# Designing a minibinder for the aspartate carbamoyltransferase regulatory chain

The target is the regulatory chain of aspartate carbamoyltransferase, an enzyme of pyrimidine biosynthesis.

Target sequence: MATEKKEKEGEMRVKKIENGAVIDHVNAGKAPAVLKLLGIDSTFPGTVSILMNIPSAKFGLKDIIKIEGKVMAGNEINRIALVSPHATVNIVKDYSVVKKHAVKLPEKLEGVIACPNAICISNREGVPRLRVEQQSPLKVRCEYCERVFTEEQLA

Starting 93-residue binder: GKKKKKKYYLIIFTLPMKPGKASIRIFLFPSPDGEYDEYFEIIIEDGKVKFKKKKKRKLPPLSRRSRRQYRDLQRFIRSILKKKKKKKKRRRR

The two are predicted to dock like this:
């Protein structure tokens, strides 16, 4: 309740969007990386807002991204999971959320992230190969050193 | 022991409808007054940074984590606000 009130106060510092996308539950500090994945650059005609370090009951802090006029493709939504596997993409029309998508990591992560084990052979040679064993809480196994890592260890 | 009040910086970046311009607002939350204290505003235009400070009281320096986040965000904003570079012709010399 108190965290929810603080969350709402933070969100009120940025005006609501009429049409576009709101990406919620982005890992704190990762909002710029998500925008980069979405290819947002100086040619984008809409207003883009990033809110960083908003209180979250689940994670302590989160980021939110609001993108006016952004039409989200399915493949873009899934790529967000590479940076923020717990994010939700809210499609907004006429100031109302009309559709929600929870992002989901693909089962196999080949060439996408490096193994967090610094002495793993894959960090010296070859292409990293990791497999998602569990989405929530996130557990990822490296196919080379066979260690299992949590979301915090992959960050 | 005394309960410690968690303090953190809410950072808001907006890129308005006008390309090449952005602003960053930094607020301390929670505020003693129950509102966010807007700490300062940075205007970034065509790769130039202008600082516009707005603060109600002196606050301690940003933590290493917060400074890193701020610098990363500045770098990112500059990269997206830059116009597409002209193809660089190799000049004959």
């Amino acid at each position: 309740m108190a965290t929810e009130k603080k969350e709402k106060e933070g969100e009120m510092r940025v005006k609501k969007i009429e049409n576009g996308a709101v990406i919620d539950h982005v890992n704190a500090g990762k909002a710029p990386a998500v925008l980069k994945l979405l290819g947002i650059d100086s040619t984008f005609p809409g207003t883009v807002s990033i809110l960083m370090n908003i209180p979250s009951a689940k994670f302590g802090l989160k980021d939110i991204i609001k993108i006016e006029g952004k039409v989200m493709a399915g493949n873009e939504i899934n790529r967000i999971a590479l940076v923020s596997p717990h994010a939700t993409v809210n499609i907004v029309k006429d100031y109302s959320v009309v559709k929600k998508h929870a992002v989901k990591l693909p089962e196999k992560l080949e060439g996408v992230i490096a193994c967090p084990n610094a002495i793993c052979i894959s960090n010296r040679e070859g292409v990293p190969r990791l497999r998602v064993e569990q989405q929530s809480p996130l557990k990822v196994r490296c196919e080379y050193c066979e260690r299992v890592f949590t979301e915090e260890q992959l960050a | 022991g005394k309960k410690k009040k968690k303090k953190y910086y809410l950072i808001i970046f907006t890129l308005p409808m006008k390309p090449g311009k952005a602003s960053i607002r930094i607020f301390l939350f929670p505020s003693p007054d129950g509102e966010y204290d807007e700490y300062f505003e940075i205007i970034i235009e065509d790769g130039k940074v202008k600082f516009k400070k707005k603060k109600k009281r002196k606050l301690p320096p940003l933590s290493r984590r917060s400074r890193r986040q701020y610098r990363d965000l500045q770098r990112f904003i500059r990269s997206i606000l830059k116009k597409k570079k002209k193809k660089k012709k190799r000049r004959r010399r």

The site centres on a target strand running from G46 to P55. Around it lie a helix carrying K6 to R13, another carrying P32, L35 and K36, and a loop that includes D41 and S42. Binding is never measured here: all structures and outcomes are computed. Each design is made from, and compared with, the best so far, called the reference. Changes always refer to binder residues.

## The first and second strands

Q: What do F13A, I26V and F29Y do to predicted affinity for the target?

A: They raise predicted affinity, and this design becomes the reference. In the first strand, A13 keeps both the backbone hydrogen bond and the packing with target I50, so a ring seems unnecessary. In the second, Y29 still meets target P55 but leaves K6, and position 26 stays out of contact. Binder Q69 gains packing against target M52. No single change can be credited.

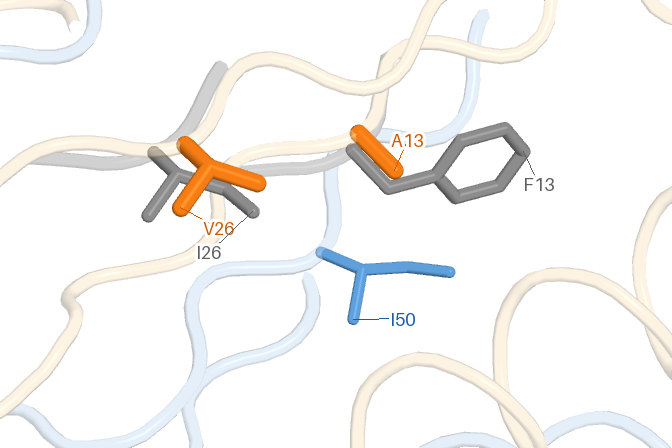
F13A and I26V with target I50; in close-ups, old side chains are gray, new ones orange and target residues blue. Throughout, dashed lines are the polar contacts of just the one model drawn; only those that persist from model to model count as bonds in the text.

## The helix and loops

Q: Does the Y36F, F76L, I80P variant gain or lose modelled affinity?

A: It loses predicted affinity, and the model cannot place it reliably. In the reference, loop residue Y36 rests against target G10 and R13, while the helix sets F76 against target P32, L35 and K36, and I80 against D41. Proline may disrupt that helix, and leucine offers less surface than phenylalanine.

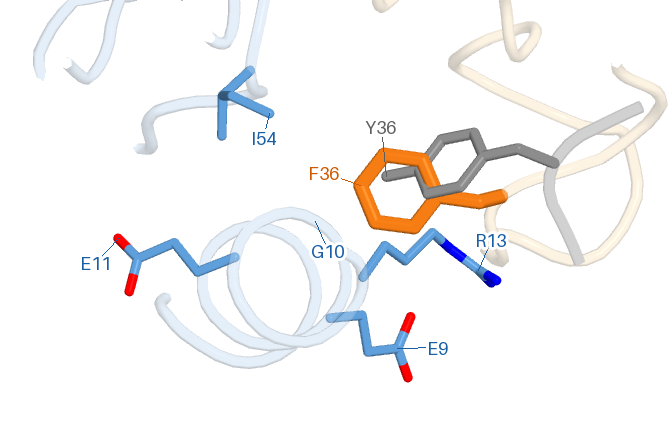
Y36F, laid onto the earlier pose, with target E9, G10, R13 and I54.

Q: With K3V, A13S and E35D, would the binder be expected to hold the target more firmly?

A: No, far less firmly in the prediction, with no dependable pose. Loop residues K3 and E35 have no lasting target contact to lose. A13 lies against target I50, so a polar serine on that hydrophobic surface is a plausible, unproven cause.

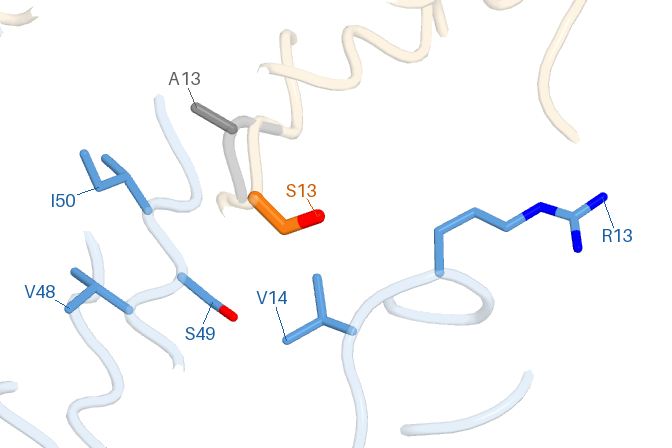
A13S with target V48, S49 and I50.

Q: Is the E35R, I80K variant predicted to bind more weakly than the reference, or more strongly?

A: More weakly, the prediction suggests. Position 35 remains out of contact. K80 lies against target D41 as isoleucine does, but no salt bridge appears despite the opposite charges. The contacts leave the loss unexplained.

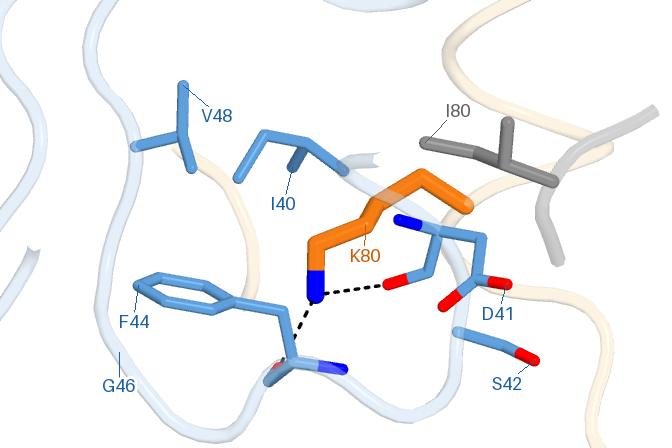
I80K with target I40, D41, S42 and F44.

Q: What do Y8W and L73Q do to computed affinity?

A: They lower predicted affinity sharply and leave the pose uncertain. Loop residue Y8 meets target N53 and L61 in the reference, and helix residue L73 covers target I50 and M52. A polar amide probably suits that greasy patch poorly, though the bulkier tryptophan may also matter.

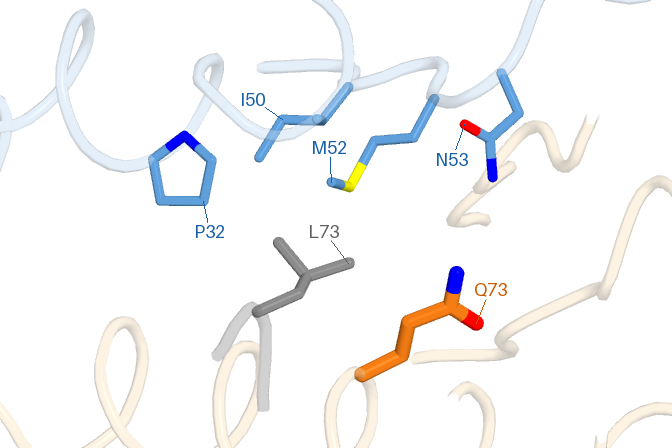
L73Q, laid onto the earlier pose, with target P32, I50 and M52.

## Along the first strand

Q: Does the L15I, D37I variant gain or lose modelled affinity?

A: It gains predicted affinity and is carried forward. I15 keeps the backbone hydrogen bond to target V48 and adds packing against it, although binder M17 loses touch with target P45 and G46. Position 37, in the third strand, stays out of contact. Isoleucine favors strands, so either change might help.

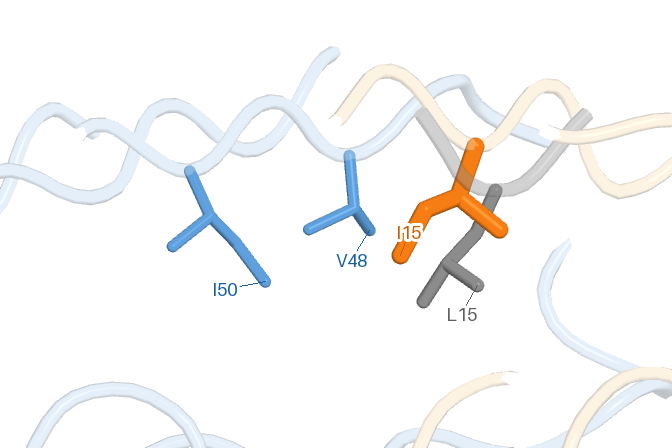
L15I with target V48 and I50.

Q: With I11V, L73M and K84N, would the binder be expected to hold on more firmly?

A: No, the modelled hold is far weaker. V11 keeps its backbone bond to target M52 and adds I54. In the helix, M73 reaches target P32 and I50 as well as M52, while N84 grazes only S42, where lysine also brushes D41. However, binder Y9 loses its hydrogen bond to target N53, I12 leaves target L51, and M17 leaves target F44. These losses along the strand may outweigh the gains.

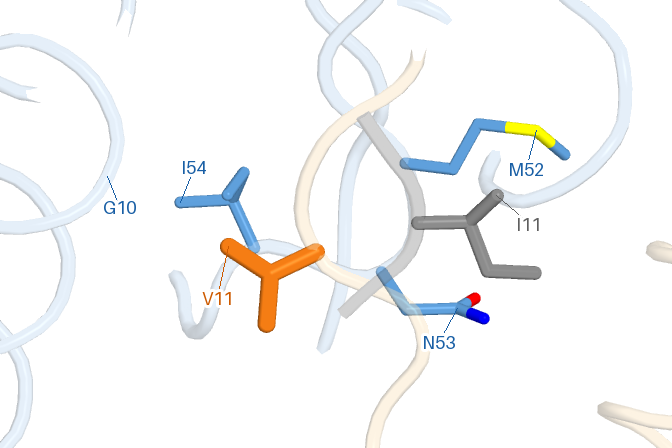
I11V with target M52, N53 and I54.

Q: Is the T14I, P30R, F76I variant predicted to bind more weakly or more strongly?

A: Much more weakly in the prediction, and no reliable pose emerges. T14 only skims target T47 to S49, and loop residue P30 makes no steady contact. Losing the F76 ring from target P32, L35 and K36 is one suspect; loosening the loop by removing its proline is another.

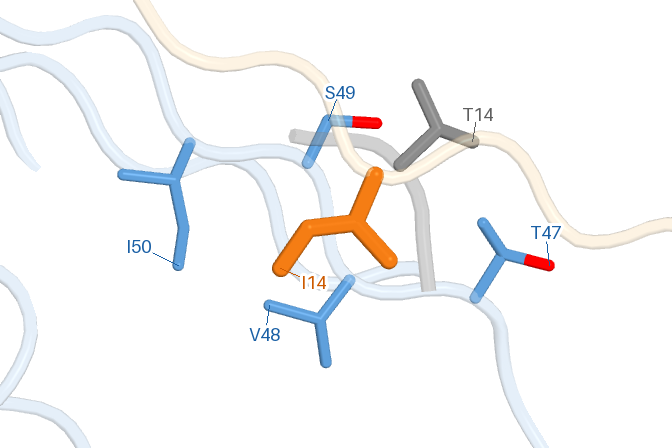
T14I, laid onto the earlier pose, with target T47, V48 and S49.

Q: What do I11R and R65Y do to computed affinity?

A: They greatly lower it in the prediction, which cannot settle on a pose. I11 pairs with target M52, while R65, in the helix, only grazes target A28, N53 and L61. A charge amid the paired strands may be costly, but the changes are not tested separately.

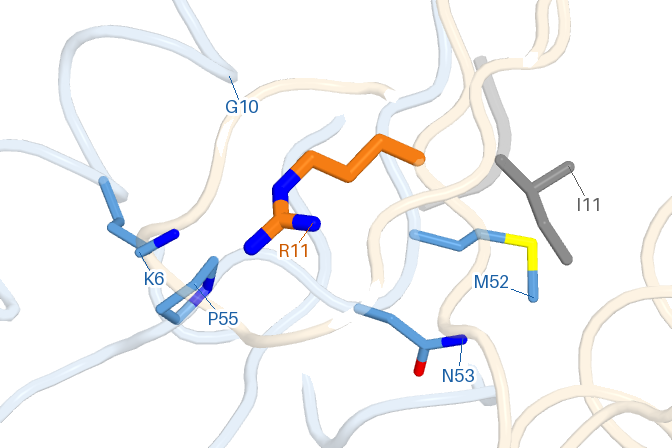
I11R, laid onto the earlier pose, with target M52, N53 and P55.

## Side chains flanking the paired strands

Q: Does the Y29F, L73Q, F76V variant gain or lose modelled affinity?

A: It loses much of its predicted affinity and has no trustworthy pose. Position 29, beside target P55, merely returns to its starting residue. The helix changes seem likelier causes, since they remove hydrophobic cover from target M52 and from P32, L35 and K36.

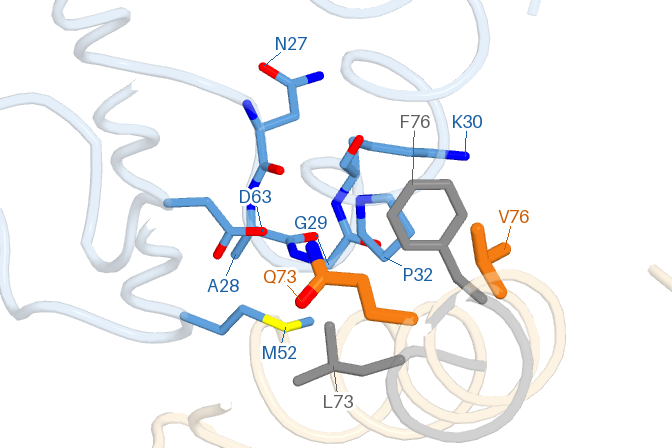
L73Q and F76V, laid onto the earlier pose, with target G29, P32 and M52.

Q: With L10Y and F27M, would the binder be expected to hold on more firmly?

A: No, it is predicted to hold far less firmly. Y10 meets target I54 as leucine does, but M27, in the second strand, gives up the ring's contact with target R13. Binder I12 also leaves target L51. Aromatic rings pair well with arginine, which may explain part of the loss.

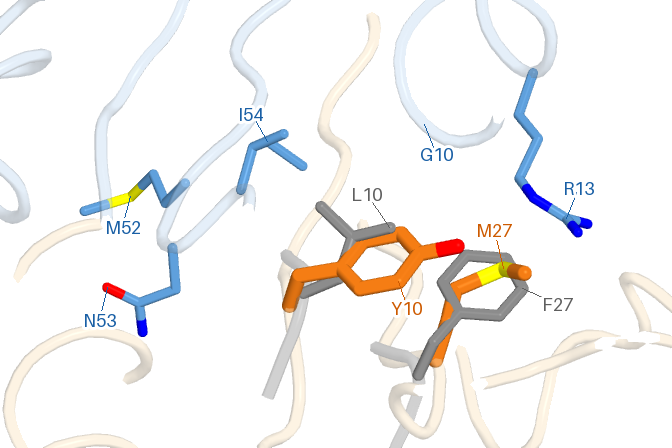
L10Y and F27M with target G10, R13 and I54.

Q: Is the Y36E, Q69T, L73Q variant predicted to bind more weakly or more strongly?

A: Far more weakly, as modelled, with its placement in doubt. In the reference, Y36 hydrogen-bonds to the backbone of target K6 and lies against E9, which could repel a glutamate. Helix residue Q69 meets target G29 and M52 and hydrogen-bonds to N53, perhaps beyond threonine's reach. L73Q again puts an amide beside target M52.

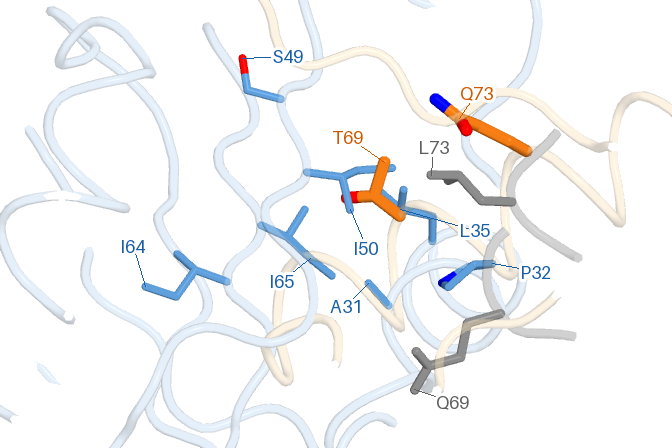
Q69T and L73Q, laid onto the earlier pose, with target P32, L35 and I50.

Q: What do M17Y, G34Y and F76Y do to computed affinity?

A: They lower predicted affinity. Y76 keeps the ring's packing and adds a hydrogen bond to the backbone of target I40, while binder L73 gains target I50. In the first strand, Y17 trades target F44 for P45. In the loop, Y34 meets target R13 but loses glycine's backbone bond to K6. Those trades may cost more than the additions return.

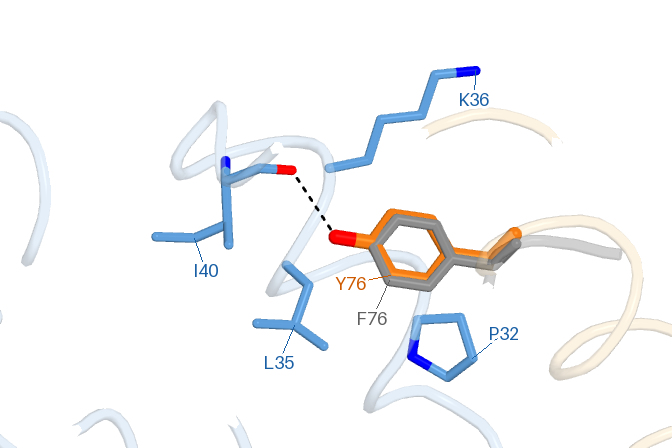
F76Y with target P32, L35, K36 and I40.

Q: Does the I11A, Y29A variant gain or lose modelled affinity?

A: It loses heavily in the prediction, and the pose shifts. A11 bonds to the backbone of target I50 instead of M52, and A29 no longer reaches target P55. Binder Y9 loses target N53, and I12 loses target R13 and L51. The larger side chains may help keep the strands in register.

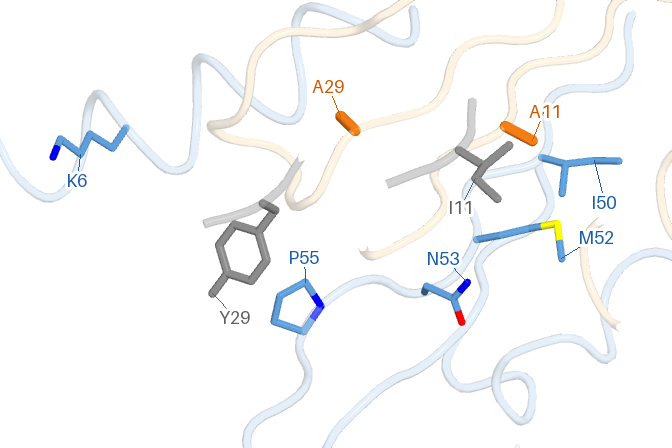
I11A and Y29A with target I50, M52 and P55.

Q: With Y9L, F27N and Y29W, would the binder be expected to hold on more firmly?

A: No, far less firmly, according to the model. Loop residue L9 keeps the backbone bond to target N53, W29 adds target E9 and G10 to P55, and binder M17 gains target V48. But N27 leaves target R13, and binder I12 leaves target V14. As with F27M, losing the ring may matter.

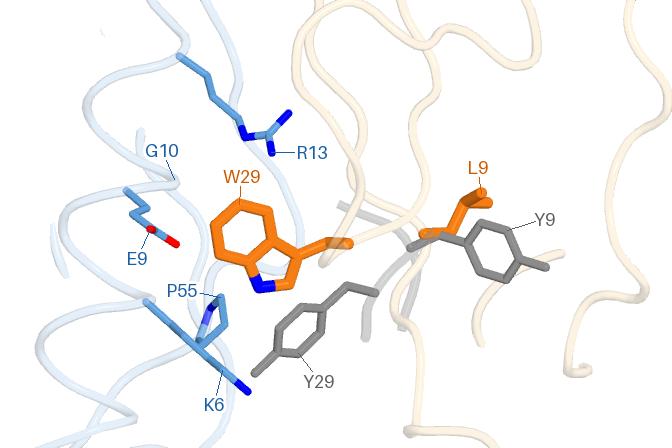
Y29W and Y9L with target E9, G10, R13 and P55.

## The target's S42 loop and adjoining strand

Q: Is the P16R, K83D variant predicted to bind more weakly or more strongly?

A: More strongly, the prediction suggests, and it becomes the reference. Unlike the lysine it replaces, helix residue D83 touches target S42 and hydrogen-bonds to it, as suits a carboxylate beside a serine. Binder I80 and K84 also engage that serine, though F76 leaves target P32. R16 only skims target G46 and T47, much as proline skims T47, but removing proline may help the strand.

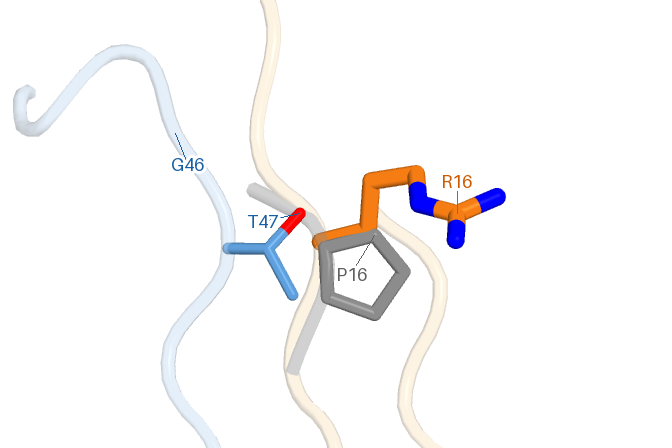
P16R with target G46 and T47.

Q: What do T14I and A22I do to computed affinity?

A: They leave predicted affinity about the same, so the reference stays. I14 brushes target T47 to S49 just as threonine does, and position 22, in the second strand, remains out of contact. This suggests that T14I is not behind the earlier loss with P30R and F76I.

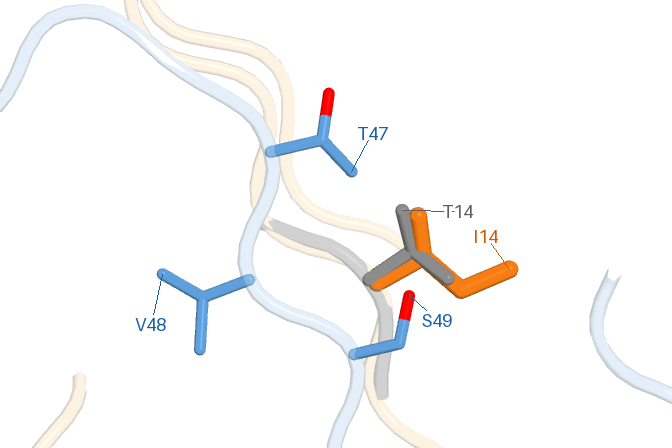
T14I with target T47, V48 and S49.

Q: Does the I11F, T14L variant gain or lose modelled affinity?

A: Neither; predicted affinity is roughly conserved, and the reference stands. F11 keeps the backbone bond and adds packing against target M52, and L14 settles against target V14 and S49, while binder F76 leaves target K36. Both strand positions appear to tolerate large hydrophobic residues.

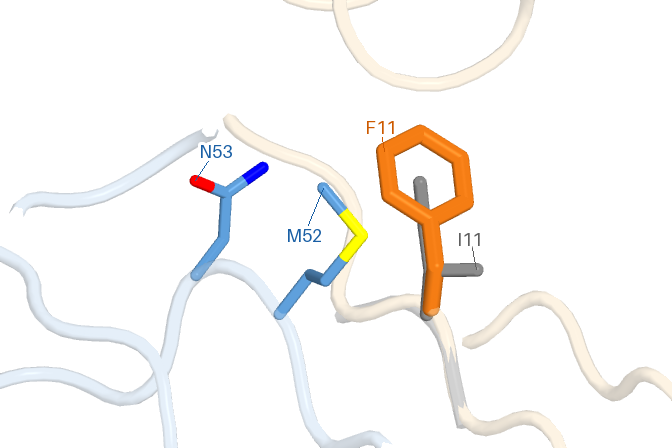
I11F with target M52 and N53.

## What this target wants

The best design carries F13A, L15I, P16R, I26V, F29Y, D37I and K83D. It is predicted to bind far better than the start, with a confidently modelled interface.

Final sequence: GKKKKKKYYLIIATIRMKPGKASIRVFLYPSPDGEYIEYFEIIIEDGKVKFKKKKKRKLPPLSRRSRRQYRDLQRFIRSILKDKKKKKKRRRR

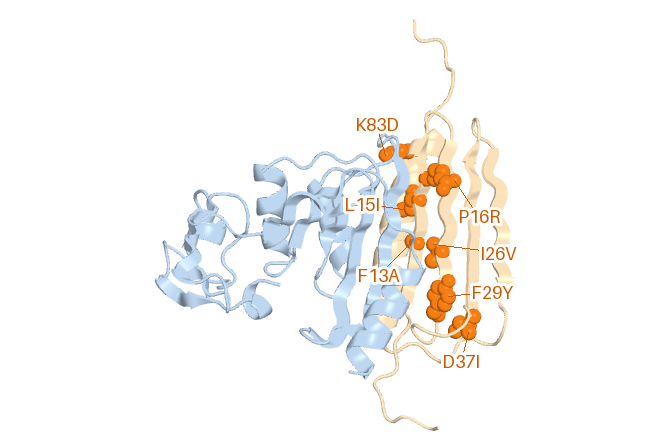
The final complex, with the target pale blue, the binder pale orange and side chains that differ from the start as orange spheres.

The predictions favor a binder strand whose positions 11, 13, 15 and 17 pair with the backbone of target M52, I50, V48 and G46, with Y9 bonding to target N53. They favor isoleucine or phenylalanine at 11, alanine at 13, isoleucine at 15, and rings at 27 and 29. On the binder helix, they favor Q69 bonding to target N53, leucine at 73 against target M52, phenylalanine at 76 against target L35 and K36, and D83 and K84 bonding to target S42.

They argue against smaller or charged residues at 11, polar ones at 13 or 73, proline in the helix, and removing the rings at 27 or 76. Because every design combines changes, each of these preferences is an inference.